# Substitutions in an antibody Fv against an Enterococcus YdhG-like protein

A lone tryptophan, set in a loop beside a lysine-bearing strand, marked the site on the target, a YdhG-like domain-containing protein from Enterococcus. All structures and binding outcomes here were computational estimates, and none was measured.

Target: MAKKTPPIDTQAYIDQAAPEAQALLSQLAVLLRKMQPTEEKIKWGQPFFFYKERRASIAAYKEHVSVSFSEDLTPEETNQAKNLGYATGQKRVNIRFDQSIPDELLEEMIKKK

Starting Fv: VH: QVQLVQSGSEVKKPGASVTVSCKASGYIDEDSVVHWVRQAPGQGLEWIGWIILYYDETNYGQKFEDRVSMTRETSISTAYMELRSLRSDDTAVYYCLTELLVGSLEIFYWGQGTLVTVSS VL: DIQMTQSPSTLSASVGDRVTITCRASQTDVFDLAWYQQKPGKAPNILIYKTKTLMNGVPARFSGGGSGTEFTLTISGLQPDDFATYYCQQDLFGRWTFGQGTKVEIK

Here is the predicted structure of the unmutated complex.
Amino acid sequence: MAKKTPPIDTQAYIDQAAPEAQALLSQLAVLLRKMQPTEEKIKWGQPFFFYKERRASIAAYKEHVSVSFSEDLTPEETNQAKNLGYATGQKRVNIRFDQSIPDELLEEMIKKK
Amino acid sequence: QVQLVQSGSEVKKPGASVTVSCKASGYIDEDSVVHWVRQAPGQGLEWIGWIILYYDETNYGQKFEDRVSMTRETSISTAYMELRSLRSDDTAVYYCLTELLVGSLEIFYWGQGTLVTVSS
Amino acid sequence: DIQMTQSPSTLSASVGDRVTITCRASQTDVFDLAWYQQKPGKAPNILIYKTKTLMNGVPARFSGGGSGTEFTLTISGLQPDDFATYYCQQDLFGRWTFGQGTKVEIK
Repeated sequence: MAKKTPPIDTQAYIDQAAPEAQALLSQLAVLLRKMQPTEEKIKWGQPFFFYKERRASIAAYKEHVSVSFSEDLTPEETNQAKNLGYATGQKRVNIRFDQSIPDELLEEMIKKK
Repeated sequence: QVQLVQSGSEVKKPGASVTVSCKASGYIDEDSVVHWVRQAPGQGLEWIGWIILYYDETNYGQKFEDRVSMTRETSISTAYMELRSLRSDDTAVYYCLTELLVGSLEIFYWGQGTLVTVSS
Repeated sequence: DIQMTQSPSTLSASVGDRVTITCRASQTDVFDLAWYQQKPGKAPNILIYKTKTLMNGVPARFSGGGSGTEFTLTISGLQPDDFATYYCQQDLFGRWTFGQGTKVEIK
């Protein structure tokens, strides 16, 4: 069913997402919570995970899920992601529905403070 | 720093439409959110809605949802707000503002405002 | 949507006064509350977000408080620069509602 009501928390966001995205979003949420965020909330219709001065957010799109960060990916980070087979955007790593999440890459990006 | 520059004032007749533009200079990213707020002369602030520039996602205030459309052109860092079926009580200054997160800190930048006058 | 009602609509005060503006929500929820100051001919400026957190550069004489459905903005030791209109604003999952405003005028 198409989303008309903003989700109230991360689980509500995942439940409203397309079935193809739900497993990846759940795995990302587990990973991001393991990193011990200081706050987790819905911001701009998406789950946000804050780590003092840094943040990560997750979102589902038509053919992938994304993890977004508080700063632009460096050229080195972009190349690292691409060498592992993940597309990137300005502040994000994109994970197709047929890929697994890149745990170590994502953990290192969050820890950079 | 981000600066928001809005299009110039407009004079419209009842029943017409108006589009106000909001061009950002400085850093704008995939997560940038642009809000639109208006203020009729001598009146308070009224939230119209927001658009997420990259995600092509909008959220409109209940009062406006059947008459407003928000769009954007990412290549020129510009957001647009169209209000249709104008009435005289739509006369107001229309503001855009961007909401940014730096970590957990929320930062807001406002445009200069655009006067839209609706009169016969 | 949650409605925000401010009181008073207009407040007359003198420099040095302590003034308090109240904002009431139509229902309790998990919204964030902000306070804005607006001077004639200018865009609003945010003073306080998340009920009581002062924005950088806002003088310490401004304070926010409240919970549930009742929130306050207090100015301790009113200064000439503080004569302006003040708005509360709720933010529930990105949806905003403003109070109707309180004009603080010189007595």

Numbering is sequential along each chain. Antibody residues are labelled heavy or light, and all others belong to the target.

## Heavy Asp29→Ser

The starting Fv could not be placed reliably on the target, leaving this CDR-H1 aspartate without assignable contacts. With serine, predicted binding was stronger, and the candidate became the current lead. The serine hydrogen-bonded to Lys91. A small neutral side chain may have suited this acidic loop better.

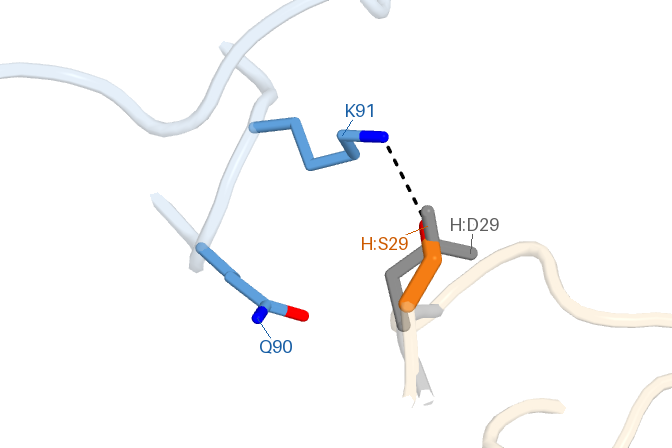
Heavy Asp29→Ser near Gln90 and Lys91, with the old side chain gray, the new one orange and target residues blue. Here and below, any dashes link polar atoms that lie close in one sampled model; the text follows the consensus of the predictions, so the two can differ.

## Heavy Tyr27→Asn + heavy Glu30→Gln + light Asp32→Tyr

In CDR-H1, heavy Tyr27 had hydrogen-bonded to Asp72, while heavy Glu30 held Gln90 and Lys91 and paired with Arg92. Light Asp32, in CDR-L1, had paired with Lys41. The candidate came out behind in the prediction and was dropped. No dependable binding arrangement remained, possibly because two acids facing basic residues were removed together.

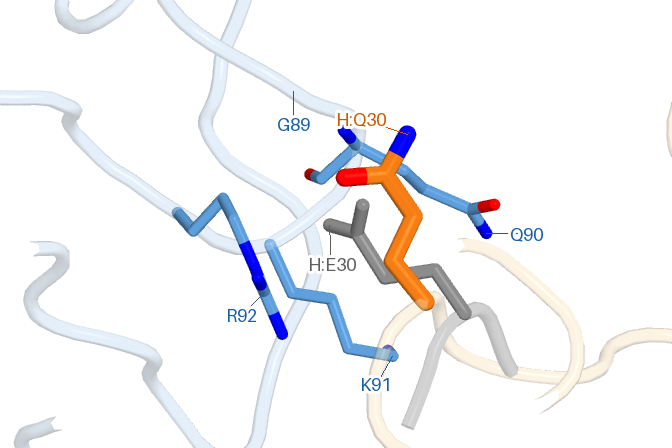
Heavy Glu30→Gln beside Gln90, Lys91 and Arg92.

## Light Gly94→Asp

This CDR-L3 glycine had only grazed Trp44. Computed binding went up, and the substitution was kept. The aspartate lay against Lys43 and Trp44, forming a salt bridge with the first and a hydrogen bond to the backbone of the second. These apparently outweighed a lost salt bridge between light Lys50 and Glu39.

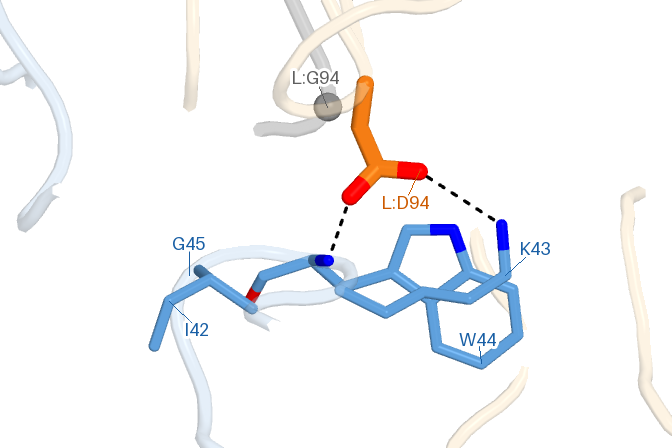
Light Gly94→Asp next to Lys43 and Trp44.

## Heavy Glu30→Gln + heavy Glu99→Gln + heavy Gly103→Leu

Heavy Glu30 had paired with Arg92. In CDR-H3, heavy Glu99 had engaged Lys43 and Trp44, and heavy Gly103 had brushed Glu53, Arg55 and Ser70. The modelled interaction got weaker, so the current lead stood. The leucine rested on Glu53, but neither glutamine could keep a salt bridge. Lost charge pairing was a plausible cause, although light Asp91 picked up Lys43.

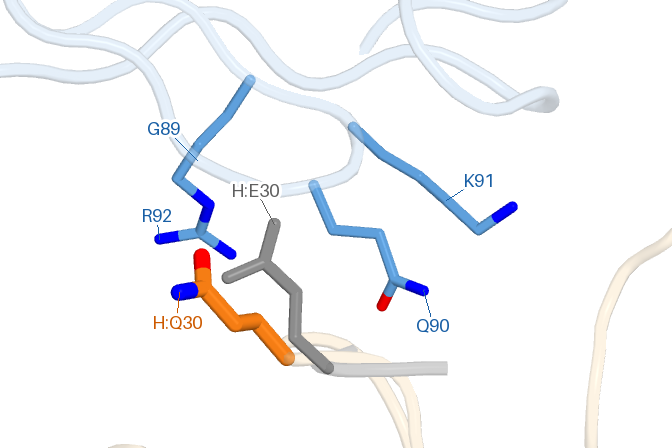
Heavy Glu30→Gln with the target stretch from Gly89 to Arg92.

## Heavy Ser29→Tyr + heavy Glu57→Leu + heavy Ser104→Gly

Heavy Ser29 had bonded to Lys91, heavy Glu57 in CDR-H2 had lacked a regular partner, and heavy Ser104 in CDR-H3 had leaned on Phe50. A large predicted loss ruled the candidate out. The Fv no longer settled convincingly on the target. Crowding by tyrosine or loosening by glycine might have contributed, but neither was tested alone.

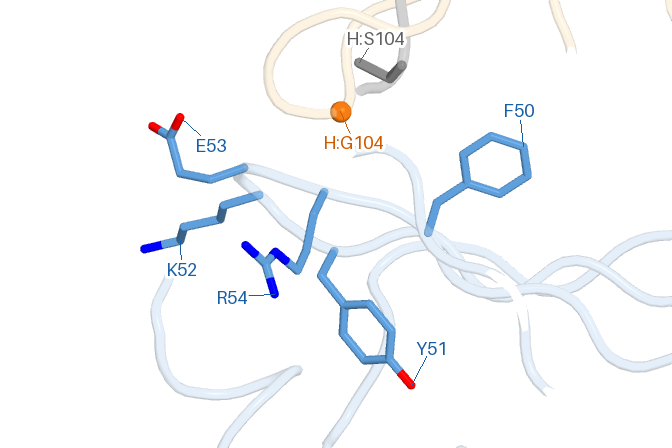
Heavy Ser104→Gly near Phe50, Lys52 and Glu53.

## Heavy Ile52→Tyr + heavy Tyr55→Lys

In CDR-H2, heavy Ile52 had scarcely reached Trp44 and Gln46, while heavy Tyr55 lay against Tyr61 and Arg92. The pair came out ahead in the prediction and was carried forward. The new tyrosine packed against Trp44, and the lysine kept the Tyr61 contact. Heavy Tyr54 now met Tyr61 and Arg92, and heavy Asp31 paired with Arg92, though heavy Tyr27 released Asp72. Fuller coverage of the tryptophan and the rearrangement around Arg92 could both have helped.

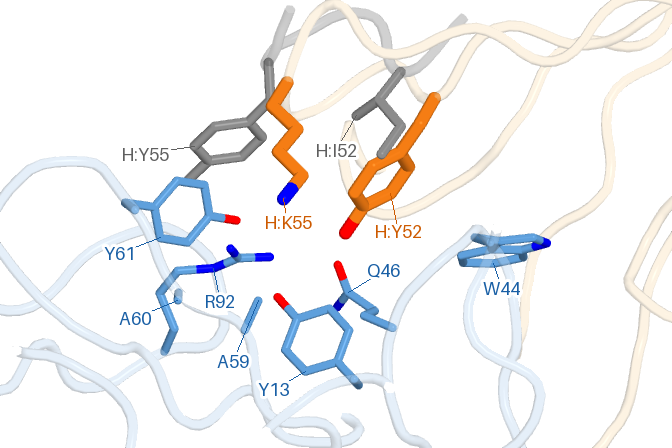
Heavy Ile52→Tyr + heavy Tyr55→Lys among Trp44, Gln46, Tyr61 and Arg92.

## Heavy Val33→Pro

This CDR-H1 valine had sat against Trp44. Computed binding went down sharply, and valine was retained. Proline still touched the tryptophan, but the hydrogen bond from Trp44 to heavy Glu99 disappeared. Proline's constrained backbone may have distorted the pocket around the ring.

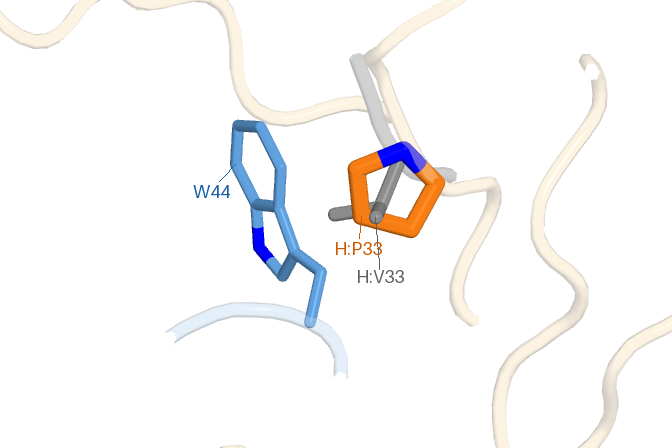
Heavy Val33→Pro beside Trp44.

## Heavy Ser29→Gly + heavy Leu101→Ser

Heavy Ser29 had by now bonded to Gln90, and heavy Leu101 in CDR-H3 had nestled among Lys43, Trp44 and Phe48. Predicted binding was weaker, and neither substitution was kept. Both smaller residues made only glancing contacts, and heavy Glu99 lost its bond to Trp44. Uncovering the aromatic patch probably contributed.

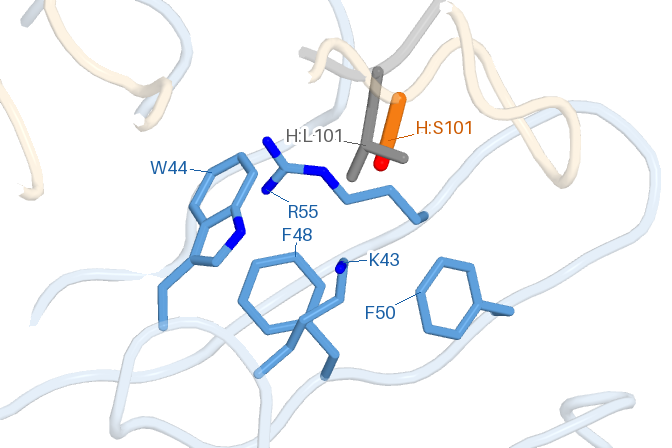
Heavy Leu101→Ser facing Lys43, Trp44 and Phe48.

## Heavy Asp31→Tyr + heavy Glu99→Val

Heavy Asp31 in CDR-H1 had formed salt bridges with Arg55 and Arg92, while heavy Glu99 paired with Lys43 and hydrogen-bonded to Trp44. The modelled interaction got much weaker, and the candidate was discarded. Tyrosine reached Arg55, Ser68, Phe69 and Lys91, and valine still touched Trp44. These neutral contacts seemed a poor exchange for acids on so basic a surface.

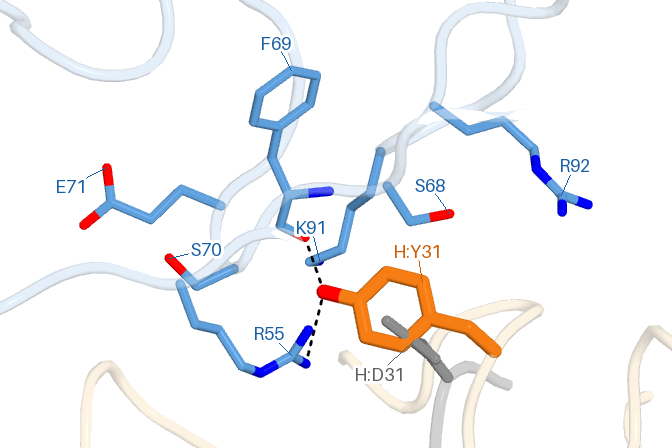
Heavy Asp31→Tyr among target Arg55, Ser68, Lys91 and Arg92.

## Heavy Glu57→Tyr + heavy Ser104→Asn

Heavy Glu57 had skimmed Trp44 and Gly45, while heavy Ser104 touched Phe50 and bonded to the backbone of Lys52 and Glu53. Computed binding held about level, leaving the current lead in place. Tyrosine settled on Gly45, and asparagine preserved most of the serine's contacts. Heavy Tyr27 regained Asp72 as heavy Asp31 lost Arg92, perhaps an even trade.

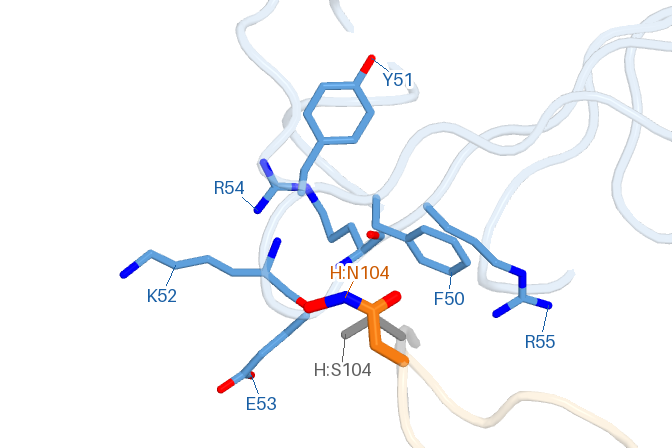
Heavy Ser104→Asn alongside Phe50, Lys52 and Glu53.

## Heavy Tyr54→Leu

This CDR-H2 ring had rested on Tyr61 and Arg92. The prediction hardly moved, and tyrosine stayed. Leucine only just reached those partners, while heavy Tyr52 gained a hydrogen bond to Gln46. The ring's packing therefore appeared dispensable at this stage.

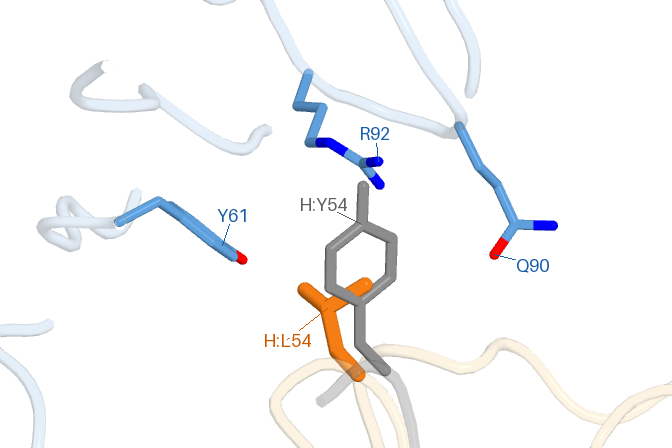
Heavy Tyr54→Leu near Tyr61 and Arg92.

## Heavy Tyr27→Phe + heavy Val33→Ile + heavy Lys55→Arg

Heavy Tyr27 had made faint contact with Asp72 and Gln90, heavy Val33 had met Trp44, and heavy Lys55 had lain along Tyr61. The candidate came out far behind in the prediction and was set aside. Packing largely persisted, and the arginine even added a hydrogen bond to Gln46, so the contacts did not explain the result.

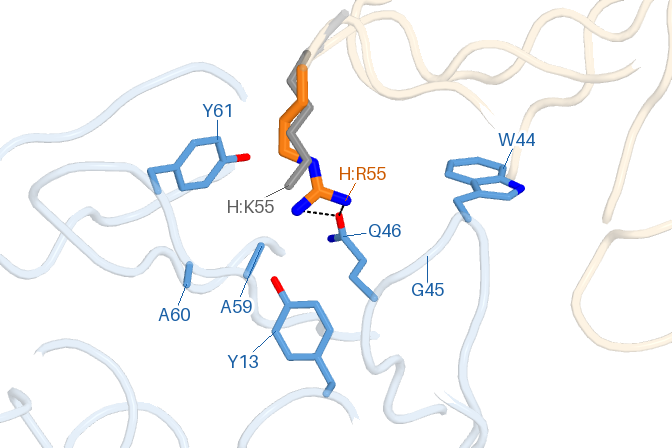
Heavy Lys55→Arg near Gln46 and Tyr61.

## Heavy Leu101→Gln + light Asp94→Tyr

Both original residues had pressed against Lys43 and Trp44, with the leucine also reaching Phe48. Predicted binding was essentially unchanged, and the pair was not adopted. Glutamine kept the leucine's partners and added Phe50 and Lys91, while tyrosine retained the packing and hydrogen-bonded to Trp44. At heavy position 101, reach may have mattered more than hydrophobicity.

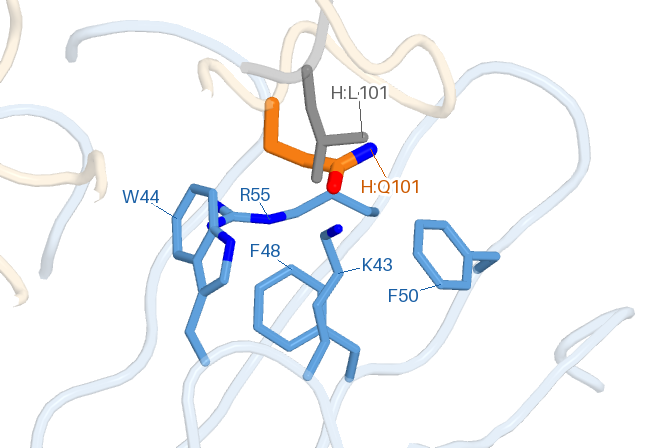
Heavy Leu101→Gln among Lys43, Trp44, Phe48 and Phe50.

## Heavy Ile28→Thr + heavy Glu30→Asp

Heavy Ile28 in CDR-H1 had made no lasting contact, while heavy Glu30 lay against Gln90 and bonded to it through its own backbone. A predicted gain made this candidate the current lead. Threonine likewise found no steady partner, and aspartate kept just the backbone bond, leaving the gain unexplained by contacts.

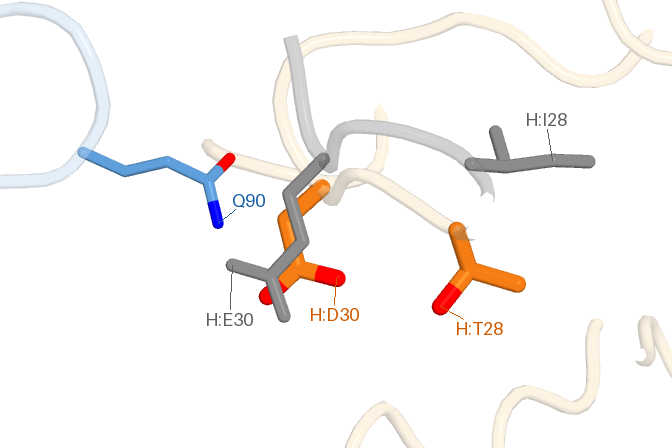
Heavy Ile28→Thr + heavy Glu30→Asp beside Gln90.

## Heavy Val33→Glu + heavy Glu106→Ser

Heavy Val33 had flanked Trp44, and heavy Glu106 in CDR-H3 had formed a salt bridge with Lys43. The predicted loss was large, and both were retained. In the candidate, the new glutamate hydrogen-bonded to Trp44, but serine let go of Lys43. The missing charge pair, the cost of burying an acid beside the ring, or both could have been responsible.

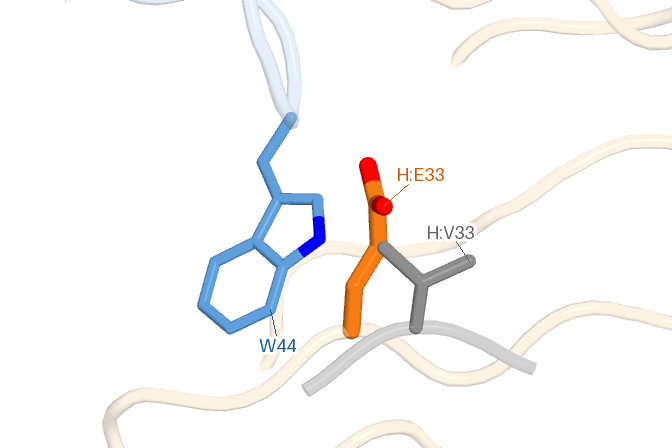
Heavy Val33→Glu next to Trp44.

## Heavy Val33→Ala

The same valine, still against Trp44, was next shortened on its own. Computed binding stayed about the same, and the current lead was unchanged. Alanine also reached the ring, suggesting that the valine's extra methyl groups added little.

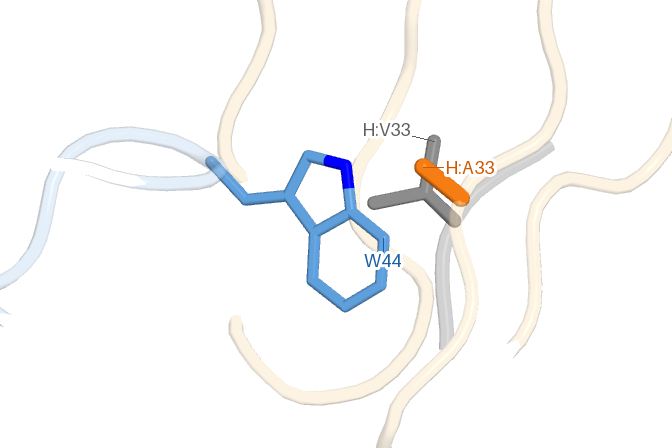
Heavy Val33→Ala with Trp44.

## Heavy Tyr52→Phe + heavy Asp56→Gly + light Leu92→Tyr

Heavy Tyr52 had covered Trp44 and Gln46, whereas heavy Asp56 in CDR-H2 and light Leu92 in CDR-L3 had no persistent target partners. The modelled interaction got stronger, and all three substitutions were kept. Phenylalanine made the same contacts, and the other two positions remained unengaged. Heavy Tyr27 bonded to Asp72 and Gln90, while heavy Ser29 and heavy Asp30 lost their bonds to Gln90. The benefit may have come indirectly, through loop positioning.

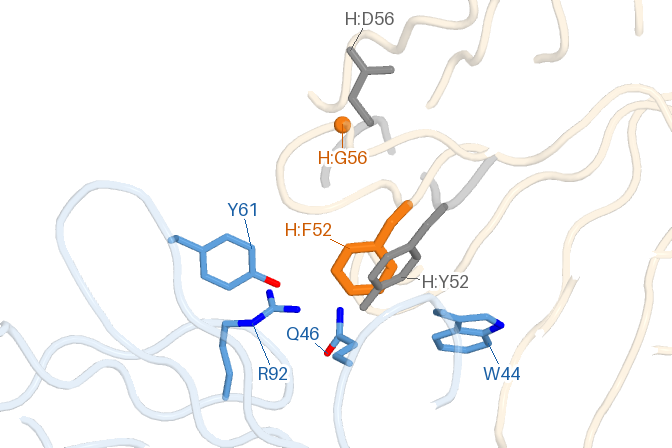
Heavy Tyr52→Phe + heavy Asp56→Gly near Trp44, Gln46 and Tyr61.

## Heavy Phe52→Tyr + heavy Ser104→Asn

Heavy Phe52 had lain over Trp44 and Gln46, and heavy Ser104 had engaged Phe50, Lys52 and Glu53. Computed binding went down, so the candidate was dropped. Packing at both positions survived, but asparagine traded the Glu53 backbone bond for one to Tyr51. Heavy Tyr54 lost hydrogen bonds to His64 and Asn94, and heavy Leu101 lost one to Lys91, which might account for the decline.

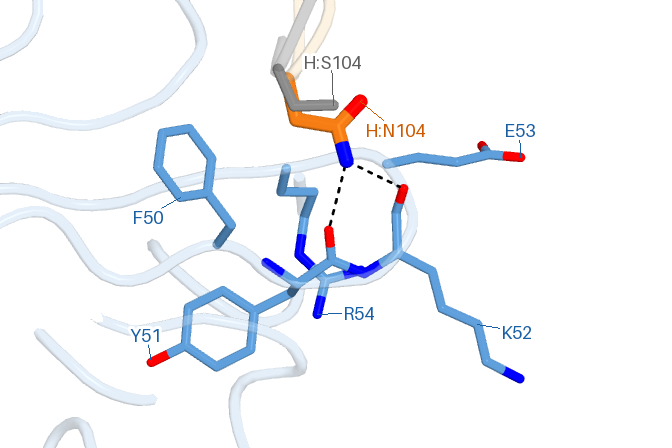
Heavy Ser104→Asn with Phe50, Tyr51, Lys52 and Glu53.

## The final design and what the predictions favored

The best design overall combined heavy Ile28→Thr + Asp29→Ser + Glu30→Asp + Ile52→Phe + Tyr55→Lys + Asp56→Gly with light Leu92→Tyr + Gly94→Asp. Its predicted binding was far stronger than the starting Fv's, and its interface was modelled with confidence.

Final Fv: VH: QVQLVQSGSEVKKPGASVTVSCKASGYTSDDSVVHWVRQAPGQGLEWIGWIFLYKGETNYGQKFEDRVSMTRETSISTAYMELRSLRSDDTAVYYCLTELLVGSLEIFYWGQGTLVTVSS VL: DIQMTQSPSTLSASVGDRVTITCRASQTDVFDLAWYQQKPGKAPNILIYKTKTLMNGVPARFSGGGSGTEFTLTISGLQPDDFATYYCQQDYFDRWTFGQGTKVEIK

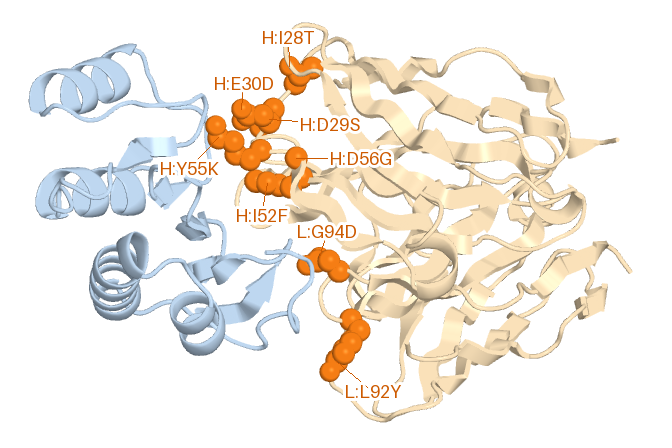
The whole final complex, with the target pale blue, the binder pale orange and side chains that differ from the start as orange spheres.

The predictions favored enclosing Trp44 with aromatic rings at heavy positions 50 and 52, valine or alanine at heavy 33, and a side chain as long as leucine or glutamine at heavy 101. Around that core, they favored acids facing the target's bases. Heavy Glu99, heavy Glu106 and light Asp94 met Lys43, light Asp32 met Lys41, heavy Asp30 met Arg92, and heavy Asp31 bridged Arg55 and Arg92. At the edges, heavy Tyr27 hydrogen-bonded to Asp72 and Gln90, and heavy Ser104 to the backbone of Lys52 and Glu53.

Acid was not favored everywhere, since serine came out ahead of aspartate at heavy 29. The clearest single substitution to avoid was proline at heavy 33. The predictions also disfavored candidates that neutralized heavy Glu99 or heavy Glu106 or shrank heavy Leu101, although those changes were only tried alongside others.